# Computational notebook: a minibinder against a CheW domain protein from Natrialbaceae

Target, CheW domain protein (Natrialbaceae): MESVSTERTERDERVTVLTFTLEEKRYCVAAASITSVLGVTDDDPLVDADDPWHAGTIHVAGERIRVVDLPRVFGSSFETVARVDHPKLLVFSATDGNDHNYGWLIDGVGVTRDVPTASLEPPRIQTRHVKGQLEIDERDVIWLDEQAIHG
Starting minibinder: MDLKELEYLADNLAKAAAAYLRNPGDEELLKEMKKAAKEFFSALAGLSEDYAIFYFYMALRDWSEDNGISIDDLTEKEIKKILRDIIKNHSR

Predicted structure:
């Protein structure tokens, strides 16, 4: 099984993204930023915190995870959030100032895709939380800026 | 692409959004805001309703964070200014 390419031209620059969903919309983030994907059970506390950017802490396998309630951040703030039955937690390698890994609450995890960096299109509307847009399987996918979200 | 038409659609969206923010949970006001958002962002950038709502919310949140004002407290005048800035930055 071959593991390494040594090509160094600009058209050979590639990135792997992990797609996920929030309320039927598709998003992605750099897969290299993610350390794990966890299920969230009914027994895990759902924190209805005042700040969806700091929606609580989960302790798993000796790691402390600071939860970001992404449905409340991105598309449901005008409405009550419609929670899915089996949400997932995307756990990032990045940590906050208290040594907690960031974890995004999401509706579902999608697929990984290896894409050329040149295929990233600028966002249709400039915002600091979006790196750009991709087309995957003939559908638009919004690439989120995890550093801006964790800011 | 008519600037006056975009500004008219932005004014409609600002009015609808302010009305909804004063009466959250009102489903008719929510539908009116979503329709106005689709009309504005479709005219500006060809966005579908779902992505129009996403980008509208993100624009309000960016401004809210920059100015220390909760989205729930935004006025029609402030929302109009946000949308004017979007028009200005999108013109190319």

Every structure, contact and binding outcome described here was computed by a prediction model; none was measured in a laboratory.

## I53F

The first candidate carries the change I53->F. In the starting design, I53 sits on the binder's third helix and packs against the target's F78.

Predicted affinity increases by a large margin, and I53->F is carried into the working design. F53 now lies against the target's G75 and S76 instead of F78. Nearby, binder K34 packs on S76, while Y51 gains a side-chain hydrogen bond to the backbone of R26 and contact with Y27. Some contacts disappear, including those of L30 with E79 and M33 with F78. A likely reason for the gain is that the larger aromatic ring covers more surface than isoleucine did.

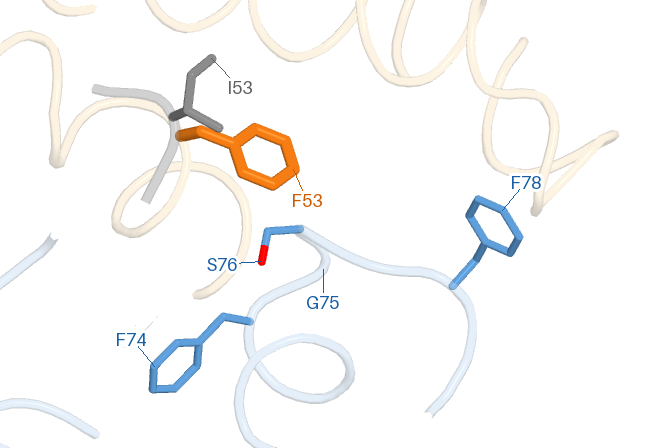
Close-up of I53F, with the old side chain in gray, the new one in orange and target residues F74, G75, S76 and F78 in blue. The close-ups each come from a single predicted structure, whose polar contacts are dashed; the discussion ignores those that don't recur across predictions.

## L44I

The next candidate makes L44->I in a binder loop. L44 is at the edge of the interface, with only slight contact to the target's I125.

This change is predicted to impair binding, so L44 stays. I44 has no lasting contact with the target. The neighboring A45 picks up I125 and Y57 reaches V73, but R61 loses its packing on V73. Leucine and isoleucine match in size and polarity, so the difference probably lies in side-chain shape, to which this edge position seems sensitive.

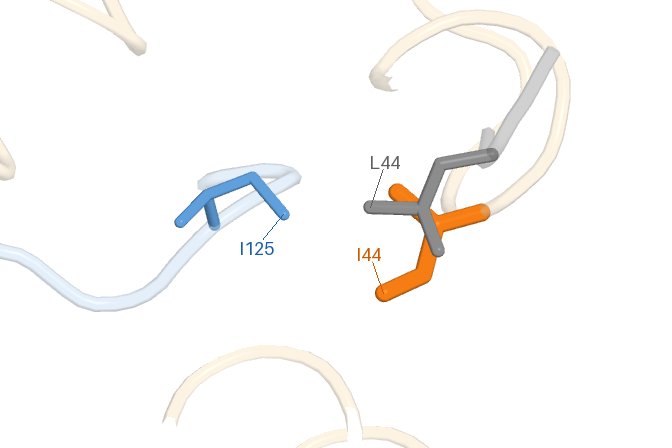
Close-up of L44I beside target residue I125.

## S48D/D72P

Two loop changes arrive together: S48->D and D72->P. Neither S48 nor D72 holds a steady contact with the target in the working design.

The pair is disfavored by the calculation, and neither change is kept. D48 and P72 also make no steady contact. The visible losses are elsewhere: F53 no longer packs on G75, and R61 gives up both its packing on W53 and its hydrogen bond to the backbone of V73. One change adds a negative charge and the other removes one while introducing a rigid proline, but the contacts do not show which matters more.

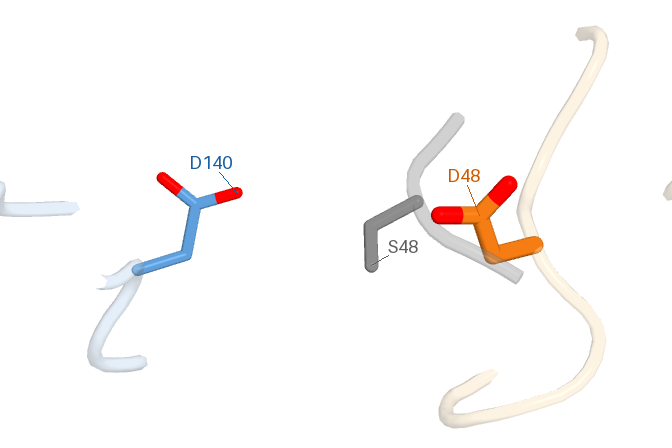
Close-up of S48D, with target residue D140 drawn.

## L3Q

Here the change is L3->Q, on the first helix of the binder. L3 has no steady contact with the target.

Predicted affinity is essentially unchanged, and the working design keeps L3. Q3 is likewise out of contact, and no other contact shifts noticeably. Swapping a greasy side chain for a polar one seems to matter little here, as might be expected away from the interface.

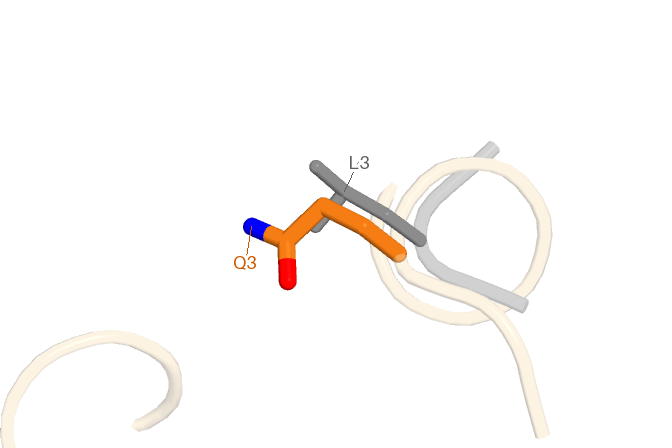
Close-up of L3Q, with no target residue close enough to be drawn.

## I71S/K77D

This candidate combines I71->S, in a loop, with K77->D, on the fourth helix. Both original residues lack steady target contacts.

It is expected to be a much weaker binder, and the working design is not altered. The result comes despite a new hydrogen bond from the binder's S71 to the target's S77. D77 touches nothing on the target. Y20, L21 and M33 all move onto F78, while K34 loses S76, Y51 loses Y27 and F53 loses G75. The pair removes a hydrophobic side chain and reverses a charge; this candidate alone cannot divide the penalty between them.

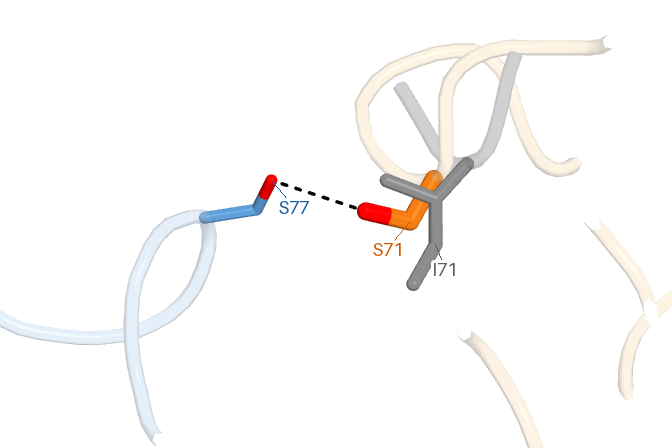
Close-up of I71S, with target residue S77 drawn.

## I71S

Now I71->S is tried without a partner. As before, the I71 being replaced makes no steady contact with the target.

The single change is predicted to impair binding, though less severely than the pair did, and I71 remains. S71 makes no steady contact this time. The backbone of G46 gains a hydrogen bond to R124 and E65 gains one to H129, yet R61 loses both its packing on V73 and its hydrogen bond to that residue's backbone. Because I71 does not touch the target, its value may lie in hydrophobic packing within the binder, an inference the contacts cannot confirm.

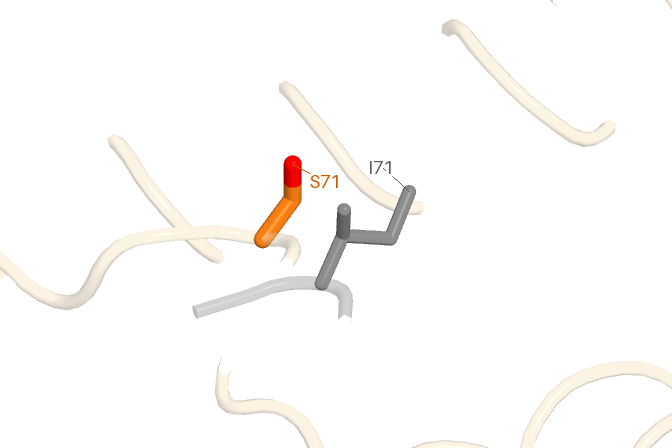
Close-up of I71S as a single change, with no target residue close enough to be drawn.

## M58L

The change is M58->L, on the third helix. M58 packs against the target's F74, T127 and H129.

The calculation strongly disfavors it, so methionine stays at 58. L58 still touches the same three residues, which means the direct contacts do not explain the drop. Around it, F53 leaves G75 and S76 for F78, and K34 exchanges its packing on S76 for a salt bridge with E79. Both side chains are nonpolar, but methionine is longer and more flexible, and that may suit this site better.

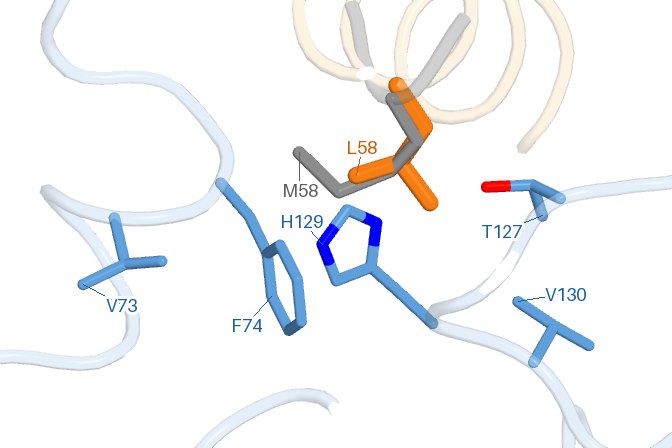
Close-up of M58L among target residues V73, F74, T127, H129 and V130.

## L47F/Y57F

Two changes to phenylalanine come together: L47->F in a loop and Y57->F on the third helix. L47 packs on the target's R124, and Y57 packs on F74 and G75.

This candidate is predicted to improve binding, a plain gain, and both changes enter the working design beside F53. F47 keeps R124 and adds I125. F57 holds the same two contacts as the tyrosine, without its hydroxyl. Also new are a hydrogen bond from the backbone of G46 to R124 and one from the side chain of R61 to the backbone of R72. The broader ring at 47 offers a plausible reason, but the two contributions are not separated here.

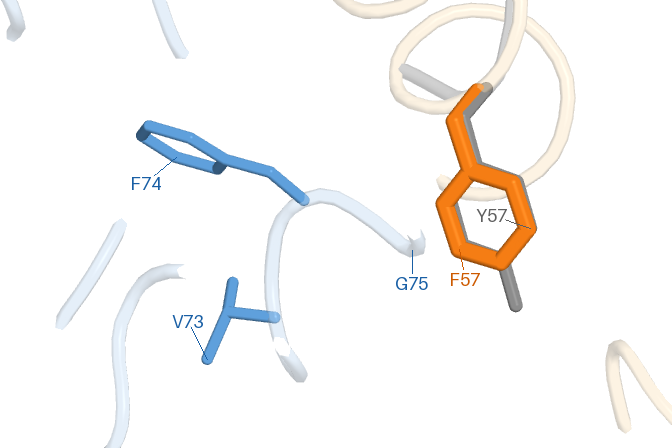
Close-up of Y57F beside target residues V73, F74 and G75.

## M58L, with F47 and F57 in place

M58->L is tested again in the updated working design, where M58 packs on F74 and H129.

Predicted affinity again falls sharply, and M58 is retained. L58 touches F74, T127 and H129, one residue more than the methionine it replaces. Meanwhile K34 loses both its packing on S76 and its hydrogen bond to that residue's backbone, and Y55 loses P123. The number of neighbors is clearly not what counts; a preference for methionine's longer, unbranched shape remains the simplest inference.

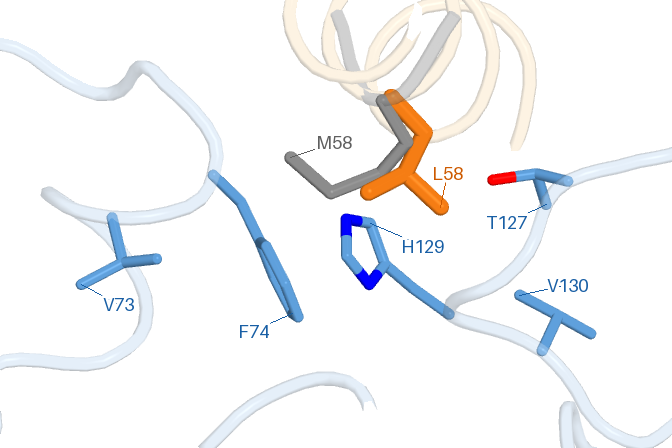
Close-up of M58L in the updated design, with target residues V73, F74, T127, H129 and V130.

## Y51D

This candidate replaces a loop aromatic with an acid, Y51->D. Y51 packs on the target's K25, Y27, D140 and I142, and its side chain hydrogen-bonds to the backbone of R26 and D140.

It is expected to be a far weaker binder, and Y51 stays. D51 forms a salt bridge with K25 but sits near the like-charged D140. New hydrogen bonds appear from the backbone of A45 to R124, from Y55 to Q133 and from E65 to H129, while K34 loses S76 and F53 loses G75. One salt bridge probably cannot replace the tyrosine's broad packing, especially with a negative charge close by.

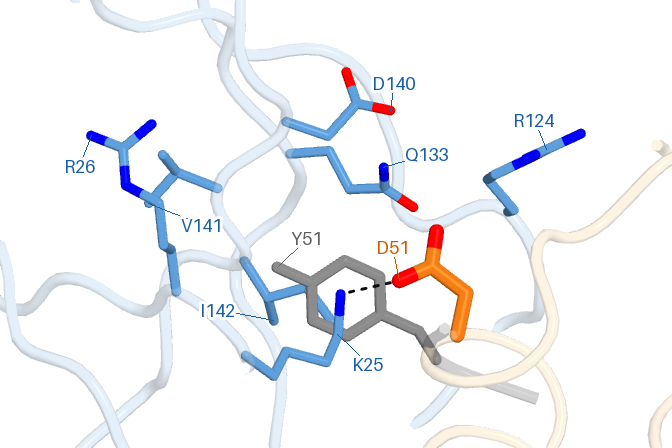
Close-up of Y51D among target residues K25, R26, R124, Q133, D140, V141 and I142.

## A10G/M58L

A10->G, on the first helix, is paired with M58->L. A10 makes no steady target contact; M58 packs on F74 and H129.

The pair is strongly disfavored by the calculation, and neither change is adopted. G10 stays out of contact. L58 once more touches F74, T127 and H129, and K34 once more loses its contacts with S76. Since M58->L alone already gave a large drop, it can account for this result, leaving the effect of A10->G unresolved.

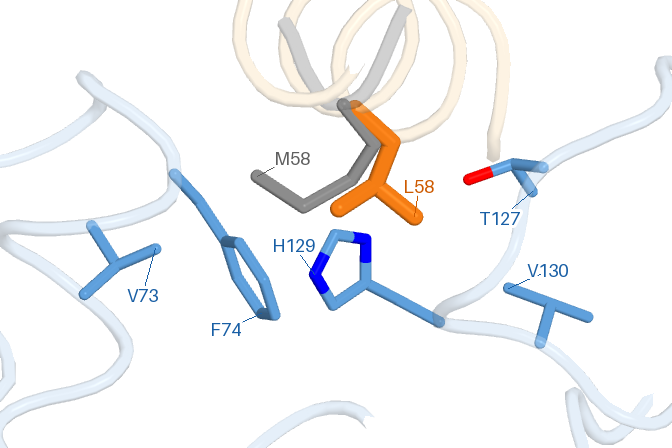
Close-up of M58L from the paired candidate, with target residues V73, F74, T127, H129 and V130.

## F47V

The change F47->V puts a smaller side chain in the loop. F47 packs on the target's R124 and I125.

Predicted affinity drops by a large margin, so the phenylalanine stays. V47 keeps I125 but loses R124, and R61 loses its hydrogen bond to the backbone of R72. Valine is hydrophobic too, so lost size and aromatic surface are the likely cost.

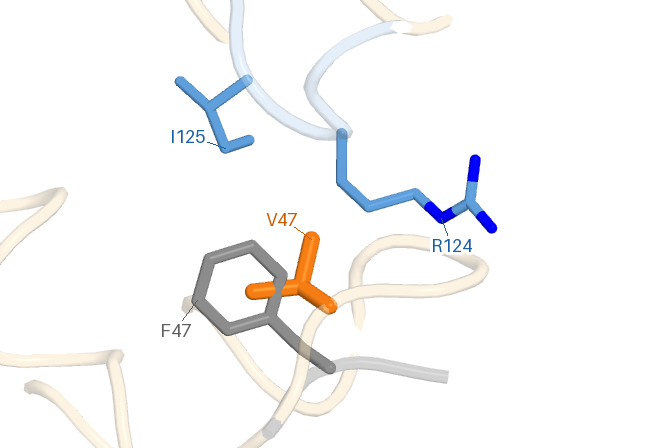
Close-up of F47V beside target residues R124 and I125.

## D62G/E65N

Two acids on the third helix are replaced together: D62->G and E65->N. D62 forms a salt bridge with the target's R128, hydrogen-bonds to T127 and H129, and packs on T127 and R128. E65 forms another salt bridge with R128.

The pair is predicted to impair binding, and both acids remain. G62 and N65 keep only slight contact with R128 and H129, although M58 gains V73. Removing two negative charges facing an arginine fits the loss, but the pair does not show how much each acid contributes.

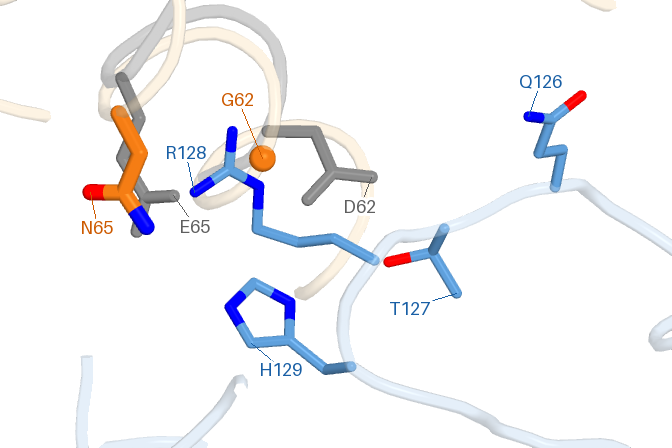
Close-up of D62G and E65N beside target residues Q126, T127, R128 and H129.

## S48D

S48->D is now tried alone. S48 lies in a loop, just grazing the target's D140.

The change is expected to make a weaker binder, and S48 is kept. D48 brings a negative charge close to D140. Y55 gains a hydrogen bond to Q133 and M58 gains V73, but these do not rescue the prediction. Repulsion between like charges is the probable reason.

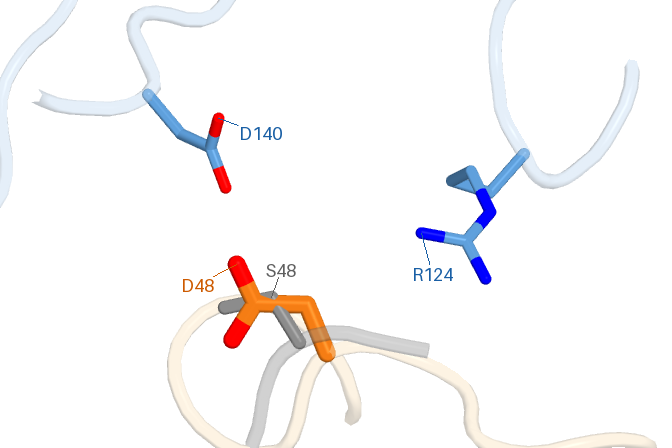
Close-up of S48D beside target residues R124 and D140.

## D72P/K77D

This candidate joins D72->P, in a loop, with K77->D, on the fourth helix. Neither original residue holds a steady target contact.

Predicted affinity falls steeply, and the working design keeps D72 and K77. P72 and D77 remain out of contact, while two hydrogen bonds vanish: G46 backbone to R124, and R61 side chain to the backbone of R72. A rigid proline or a reversed charge could disturb the binder itself, but the contacts do not say which is responsible.

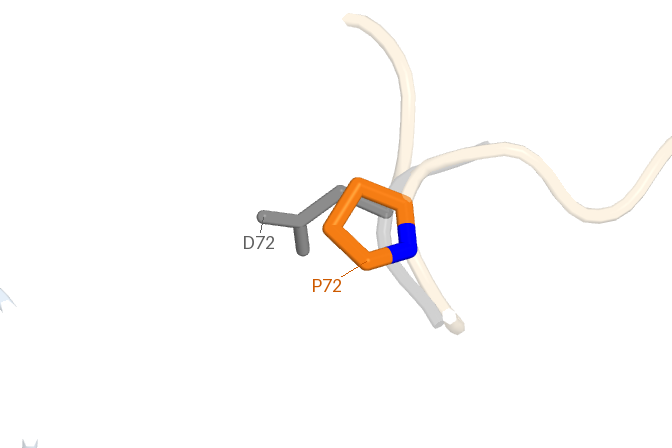
Close-up of D72P, with no target residue close enough to be drawn.

## L30Y/Y51E

L30->Y, on the second helix, comes with Y51->E in the loop. L30 packs on the target's F78; Y51 has the packing and backbone hydrogen bonds described for Y51->D.

The combination is predicted to impair binding, and neither change is taken up. Y30 keeps F78 and adds a hydrogen bond to the backbone of G75. E51 forms salt bridges with K25 and R124, but Y51's earlier contacts are gone, as are those of K34 with S76. The lost aromatic surface at 51 is a likely factor, though the effect of Y30 cannot be isolated.

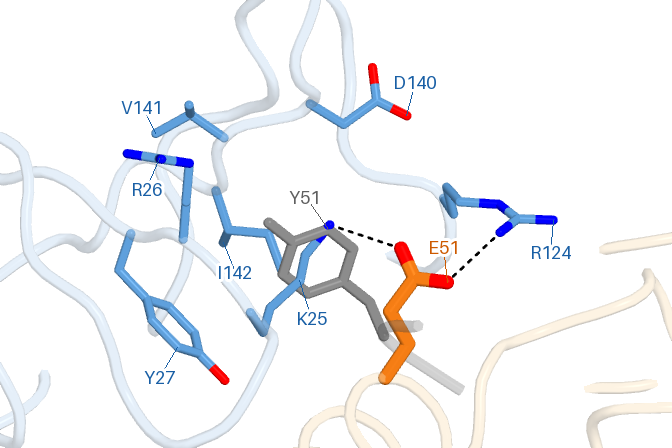
Close-up of Y51E among target residues K25, R26, Y27, R124, D140, V141 and I142.

## The final design

The best design overall carries I53->F, L47->F and Y57->F, and is predicted to bind far more strongly than the start.

Final minibinder: MDLKELEYLADNLAKAAAAYLRNPGDEELLKEMKKAAKEFFSALAGFSEDYAFFYFFMALRDWSEDNGISIDDLTEKEIKKILRDIIKNHSR

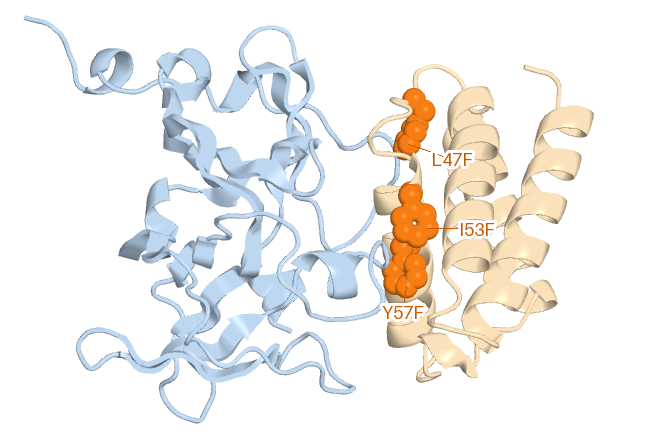
The whole final complex, with the target in pale blue, the binder in pale orange and the side chains that differ from the start as orange spheres.

## What this target wants from a binder

The predictions favor aromatic side chains at several binder positions. Phenylalanine at 53 covers G75 and S76. At 47, phenylalanine reaches R124 and I125, and valine is clearly poorer. Phenylalanine at 57 is compatible with a strong interface, but its own benefit was never isolated. Tyrosine suits 51, where it combines packing with backbone hydrogen bonds; aspartate there is costly despite its salt bridge, and glutamate did no better than a losing pair.

Position 58 favors methionine: leucine lowers the prediction every time, for reasons the contacts do not reveal. D62 and E65 suit the positive charge of R128, although they were only tested together.

An acid at 48, near D140, is best avoided. Residues without target contact also deserve care: I71 appears to matter, and both pairs containing K77->D fare badly, whereas L3 tolerates glutamine. New contacts alone are a poor guide, since several weaker candidates gained them while losing well-fitted ones.